# Side-chain swaps at a nanobody interface with a Bacillales thioesterase family protein

A tyrosine stands out on the target, a thioesterase family protein from Bacillales, where a face of β-strands gives way to a short loop. The nanobody examined here is modelled across both the strands and the loop. All structures and outcomes are computed predictions, and measurements could tell a different story.

Target sequence: MTKTIDEVRESFEASPFFSHIGFEIIHFEEGNVLLNLPIQEKLFNVNGTLHGGVHATMLDLIIGMAIRSTTKTRCTTMNLNINYLAPSAGGSITAKGRILQQGYRIVTAEGELYDSEGTMLAKGIGTYKLIRDK

Starting nanobody: QVQLVESGGGMVQPGGSLRLSCAASGFSDSPAIMSWVRRAPGKGPEWVSYIFTDFGGGIYADSVKGRFTISRDNAKNTLYLQMNSLKPEDTALYYCARRVTTDLDAPTYWGQGTQVTVSS

Predicted structure:
Amino acid sequence: MTKTIDEVRESFEASPFFSHIGFEIIHFEEGNVLLNLPIQEKLFNVNGTLHGGVHATMLDLIIGMAIRSTTKTRCTTMNLNINYLAPSAGGSITAKGRILQQGYRIVTAEGELYDSEGTMLAKGIGTYKLIRDK
Amino acid sequence: QVQLVESGGGMVQPGGSLRLSCAASGFSDSPAIMSWVRRAPGKGPEWVSYIFTDFGGGIYADSVKGRFTISRDNAKNTLYLQMNSLKPEDTALYYCARRVTTDLDAPTYWGQGTQVTVSS
Repeated sequence: MTKTIDEVRESFEASPFFSHIGFEIIHFEEGNVLLNLPIQEKLFNVNGTLHGGVHATMLDLIIGMAIRSTTKTRCTTMNLNINYLAPSAGGSITAKGRILQQGYRIVTAEGELYDSEGTMLAKGIGTYKLIRDK
Repeated sequence: QVQLVESGGGMVQPGGSLRLSCAASGFSDSPAIMSWVRRAPGKGPEWVSYIFTDFGGGIYADSVKGRFTISRDNAKNTLYLQMNSLKPEDTALYYCARRVTTDLDAPTYWGQGTQVTVSS
């Protein structure tokens, strides 16, 4: 049985990593996913600013979620290129993801991160491999 | 000419409800963030809630989560803020703001604000 959109969403929310970091799914429909992260002190680097690894994690996650919401198929990251565009102003970071090109085994997709003022903090584009049976 | 016009403010007792509206006109169809920002007496601006016009769901400040609901009517190009369980600390001038997300240099447009006063 192919998983439903609700079952796909639940699998992400059940992940210990997802819950531990504090991600919140704001919207989850086929190809249309919005993810939020309230900024917390545990996410800071030694200089008291948000760790750059958090941006990368959010971008990889939002793209993977967009792909899973559409294809209902597990995928793995082949590559992810990230441009860091602005520092976070605080509060929350919101991620948007969308598929650019969907092939049988390979998907190209992008993600964007925004702060509460609408400033784009980072943009990523990546290639993902769909894990298909045979 | 672009314009944002807030309405729906007023005086209400603690525990009451108000619904703010922000009518937008003259803007392109480009994807945008639309926000509610408030300024209480003697304080700087505090973001309250925002929504992406091309996505569903809103994001909320902790202080209003569970009490306020942001929504949008695309046909009327109008942003709403439903405020329930109002408290005296919600007293502020409430502004609507809009900024396109497709242009890194885009300005933020602001309305003139609508006053919300919560007191006995």

Residues are numbered sequentially along each chain, without an antibody numbering scheme. Each trial is compared with the parent sequence, meaning the best design up to that point.

## CDR2 on the strands and CDR3 at the loop

Trial 1, the CDR2 swap I59F, scores below the parent sequence. The binder's I59 rests against target I26 and N36, whereas the variant cannot be placed reliably on the target. Phenylalanine preserves hydrophobicity, so the likely difficulty is fitting a broad, rigid ring where a smaller branched chain sits.

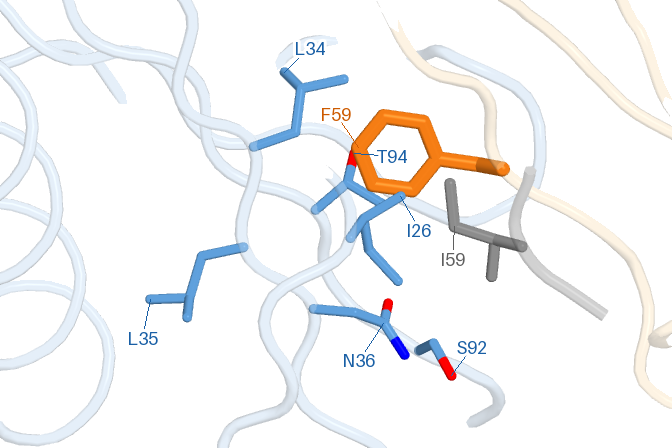
I59F is shown with the old side chain in gray, the new one in orange, and target residues including I26, L34, N36 and T94 in blue. The close-ups each come from a single predicted structure, whose polar contacts are dashed; a bond that most other predictions lack is treated as absent in the text.

In trial 2, R99Y in CDR3 scores far below the parent sequence. The arginine forms a hydrogen bond with T119 in the target loop, and no dependable binding arrangement emerges with tyrosine. A stiff aromatic side chain probably cannot reproduce the reach and bonding geometry of arginine.

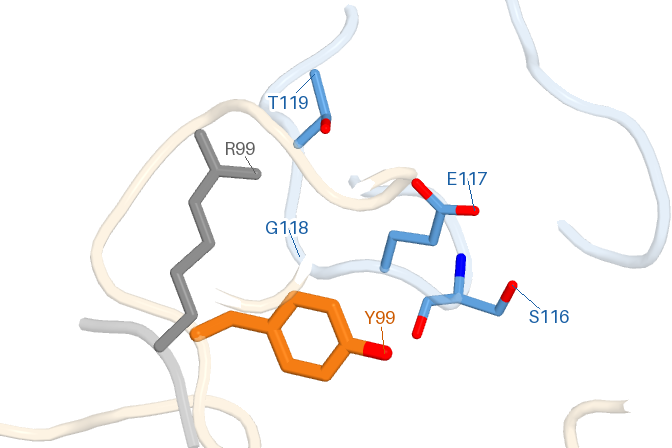
R99Y is overlaid on the earlier design's pose beside target S116, E117, G118 and T119.

Trial 3 makes the CDR2 swap F52L and scores below the parent sequence. The binder's F52 nestles among target L34, T94, K96 and Y114, the tyrosine at the edge of the strands. Leucine's contacts are uncertain, but it may cover this patch less fully than a flat ring does.

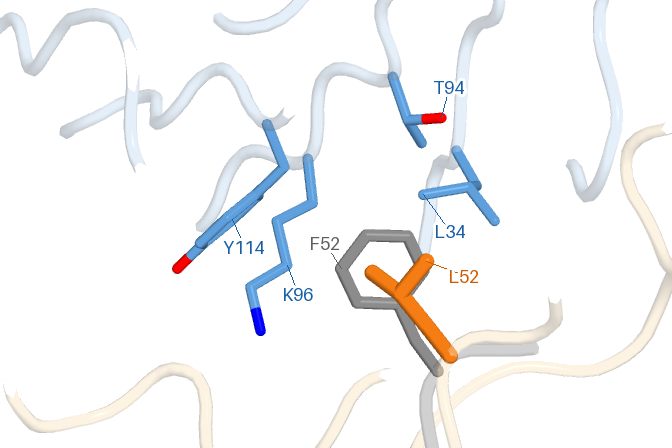
F52L is shown among target L34, T94, K96 and Y114.

Y50D, also in CDR2, scores far below the parent sequence in trial 4. The binder's Y50 links the two parts of the site, hydrogen bonding to target T94 on a strand and leaning on target S116 in the loop. The variant has no trustworthy placement, and aspartate is plausibly too short to fill both roles.

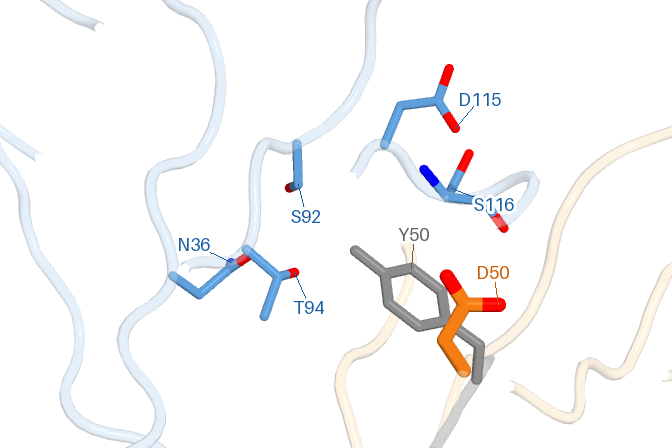
Y50D is superimposed on the earlier design's pose near target T94, D115 and S116.

Trial 5 tries Y50E, which likewise scores far below the parent sequence. No reliable model shows the longer acid recovering tyrosine's contacts with target T94 and S116. Both acids remove the ring and would bring negative charge near target D115, and either feature could account for the results.

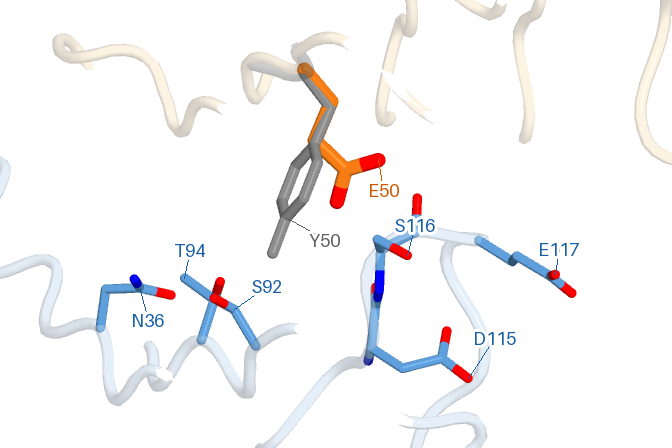
Y50E is laid onto the earlier design's pose near target T94, D115, S116 and E117.

Trial 6 combines Y50F with F52I, and the pair scores far below the parent sequence. The first swap deletes the hydroxyl that bonds to target T94, while the second removes the ring lying against target L34 and Y114. The resulting complex is uncertain, and the cost cannot be divided between the swaps.

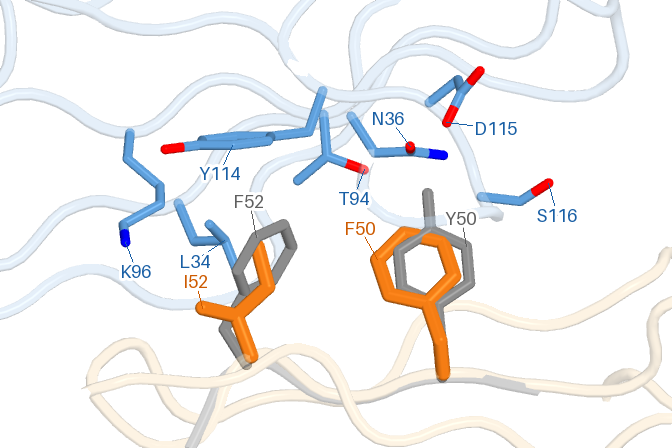
Y50F and F52I are overlaid on the earlier design's pose with target L34, T94, K96, Y114 and S116.

Together, F52W in CDR2 and T101D in CDR3 score below the parent sequence in trial 7. Both original residues touch target Y114, and the contacts of their replacements are unresolved. Tryptophan may crowd the patch, or aspartate may be costly to shield from water beside the target's ring, but neither swap is tested alone.

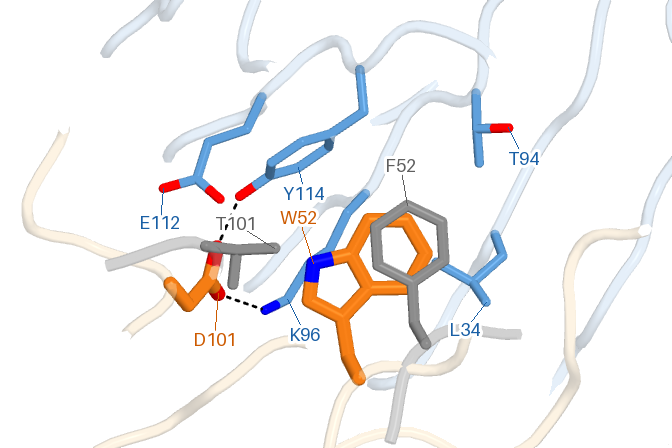
F52W and T101D appear with target L34, T94, K96, E112 and Y114.

## CDR3 along the flanks of the target loop

Trial 8, L104V in CDR3, scores about level with the parent sequence and is not carried forward. Valine lies against target M120 just as leucine does, which suggests that this hydrophobic contact tolerates a slightly shorter side chain.

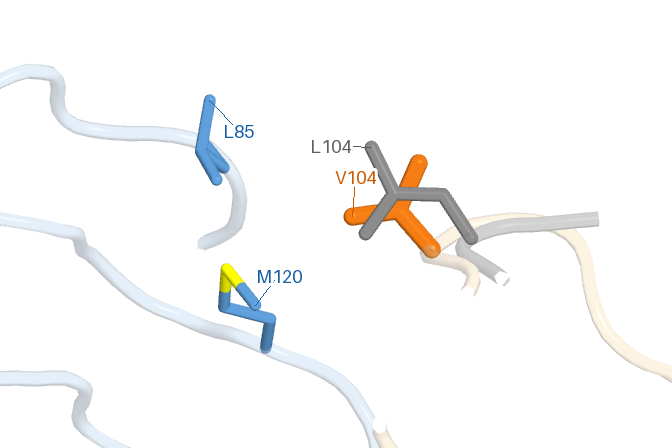
L104V is shown beside target L85 and M120.

Trial 9 pairs R99Y with L104F and scores far below the parent sequence. The original residues meet target T119 and M120, respectively, but the variant settles into no convincing arrangement. R99Y causes a large drop by itself, so little can be concluded about phenylalanine at binder position 104.

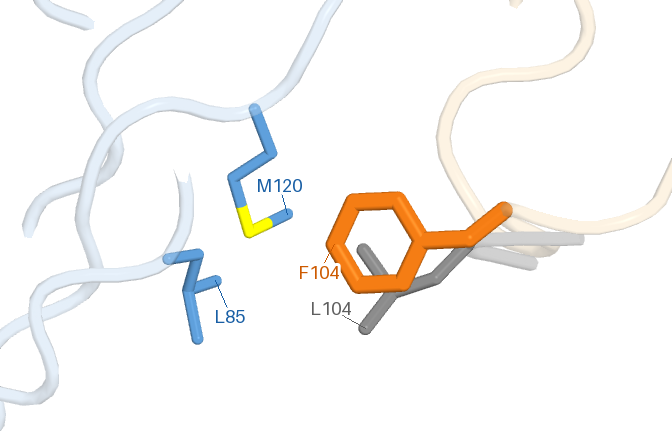
L104F is shown with target L85 and M120.

In trial 10, the CDR3 swap T102G scores far above the parent sequence. Threonine here makes no persistent contact with the target, whereas glycine forms a backbone hydrogen bond to target Y114. Lacking a side chain, glycine can adopt conformations that are difficult for β-branched threonine, which may let the main chain approach the tyrosine. T102G becomes part of the parent sequence.

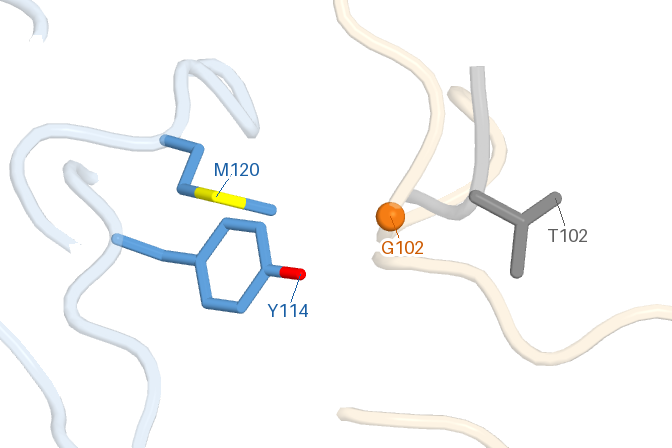
T102G appears next to target Y114 and M120.

## The CDRs around the loop and the N-terminal strands

Trial 11 introduces S35T in CDR1, which scores about the same as the parent sequence. Both serine and threonine hydrogen bond to the backbone of target S116. The added methyl group appears to make little difference, and serine is retained.

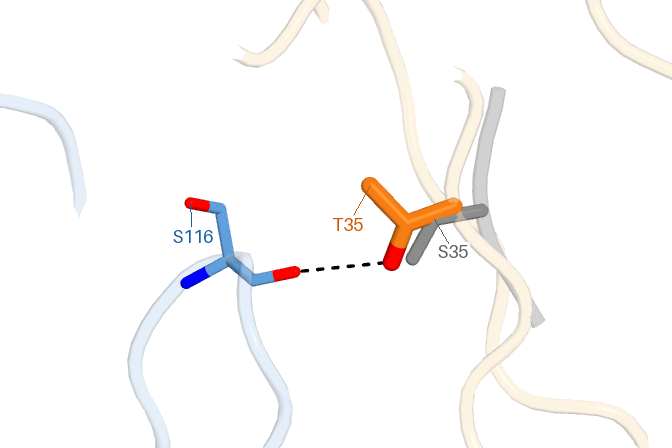
S35T is shown beside target S116.

With I59K in CDR2, trial 12 scores far below the parent sequence. The isoleucine now contacts target T94 as well as I26 and N36, while the lysine variant has no well-defined position. A charged side chain probably suits this partly nonpolar patch poorly. Taken with I59F, the result suggests a preference for a compact aliphatic residue.

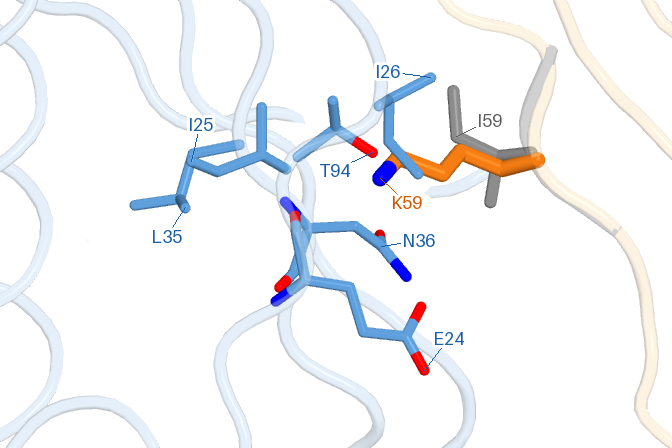
I59K is superimposed on the earlier design's pose near target E24, I26, N36 and T94.

Trial 13 joins I33M in CDR1 with G56A in CDR2, and the combination scores far above the parent sequence. The binder's I33 touches target Y114 and G118, whereas the longer, more flexible methionine lies along target S116, E117 and G118. The binder's G56 only grazes target I26, H27 and L34, while alanine settles against H27. Binder D54 also gains a backbone hydrogen bond to target N32. A closer fit at either swapped position could explain the gain, so neither takes sole credit. Both swaps are carried forward alongside T102G.

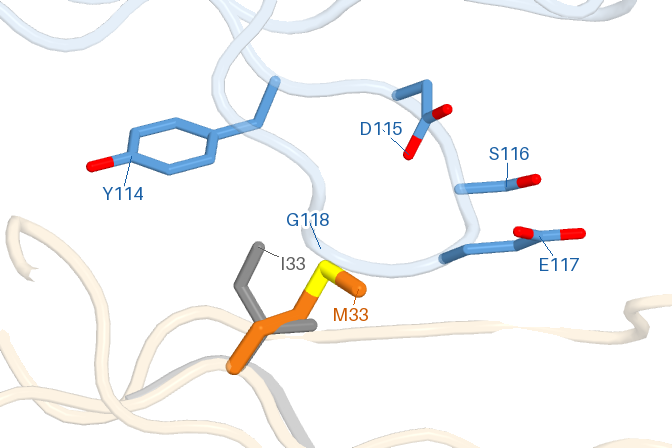
I33M is shown along target Y114, D115, S116, E117 and G118.

Trial 14 repeats R99Y on the updated parent sequence and scores far below it. Arginine touches target G118 and hydrogen bonds to T119, while tyrosine lies against target E117 and G118 without that bond. The backbone bond between binder D54 and target N32 also disappears. Contact with the loop thus seems a poor substitute for arginine's polar interaction.

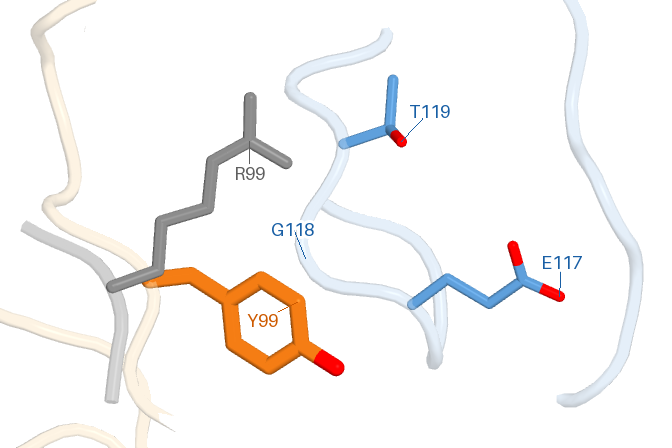
R99Y appears beside target E117, G118 and T119.

G57P in CDR2 and R99G in CDR3, combined in trial 15, score far below the parent sequence. The binder's G57 only brushes target I26 and L34, but proline could distort the CDR2 backbone. R99G removes the side chain that bonds to target T119. The variant cannot be positioned with confidence, and either swap or both may be responsible.

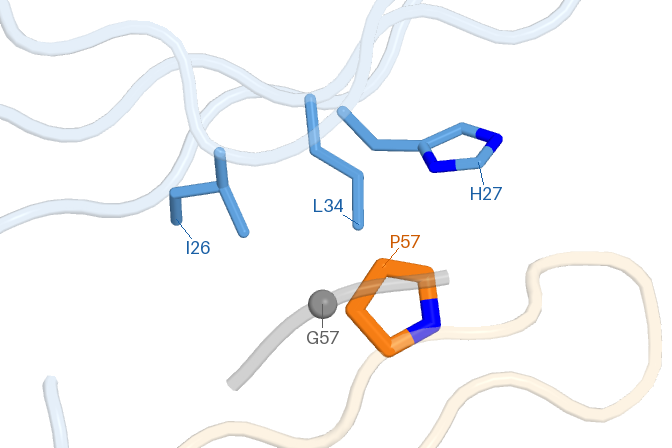
G57P is shown near target I26, H27 and L34.

Trial 16, A56P in CDR2, scores roughly even with the parent sequence, so alanine stays. Proline preserves the contact with target H27, although the backbone bond from binder D54 to target N32 is lost. That bond therefore appears dispensable, making the missing bond to target T119 the likelier explanation for trial 14.

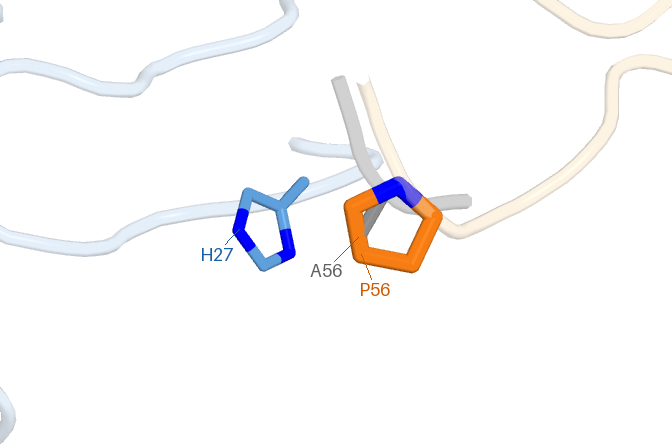
A56P is shown against target H27.

## The interface as a whole

The best design is that of trial 13, which carries I33M, G56A and T102G. It scores far above the starting nanobody, and its interface is predicted with confidence.

Final nanobody: QVQLVESGGGMVQPGGSLRLSCAASGFSDSPAMMSWVRRAPGKGPEWVSYIFTDFAGGIYADSVKGRFTISRDNAKNTLYLQMNSLKPEDTALYYCARRVTGDLDAPTYWGQGTQVTVSS

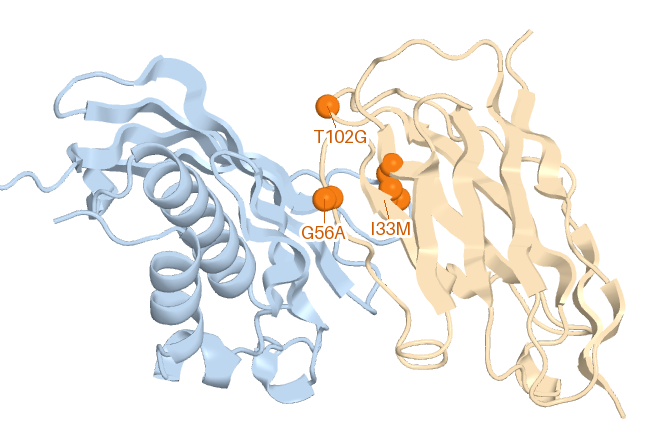
The final complex is shown with the target in pale blue, the binder in pale orange, and the side chains that differ from the start as orange spheres.

On the target's strands, the predictions favor a closely fitted CDR2: Y50 bridging target T94 and S116, F52 among target L34, T94, K96 and Y114, and a compact I59 against target I26. Around these, binder F55 and framework W47 add packing, while binder D54 and framework K65 form salt bridges with target K96 and E24, respectively. These surrounding positions are never varied, so their importance is untested.

At the target loop and its flanks, the predictions favor binder R99 bonding to target T119, and a glycine at binder position 102 whose backbone can reach target Y114. Binder M33 and A56 are favored as a pair, with the flexible chain along the loop and the small one against target H27. The binder has some latitude for serine or threonine at 35, alanine or proline at 56, and leucine or valine at 104.

For predicted binding, the swaps to avoid are acids at binder position 50, leucine at 52, phenylalanine or lysine at 59, and tyrosine at 99. Combinations that give up the binder's Y50, F52 or R99 are disfavored in every case tried.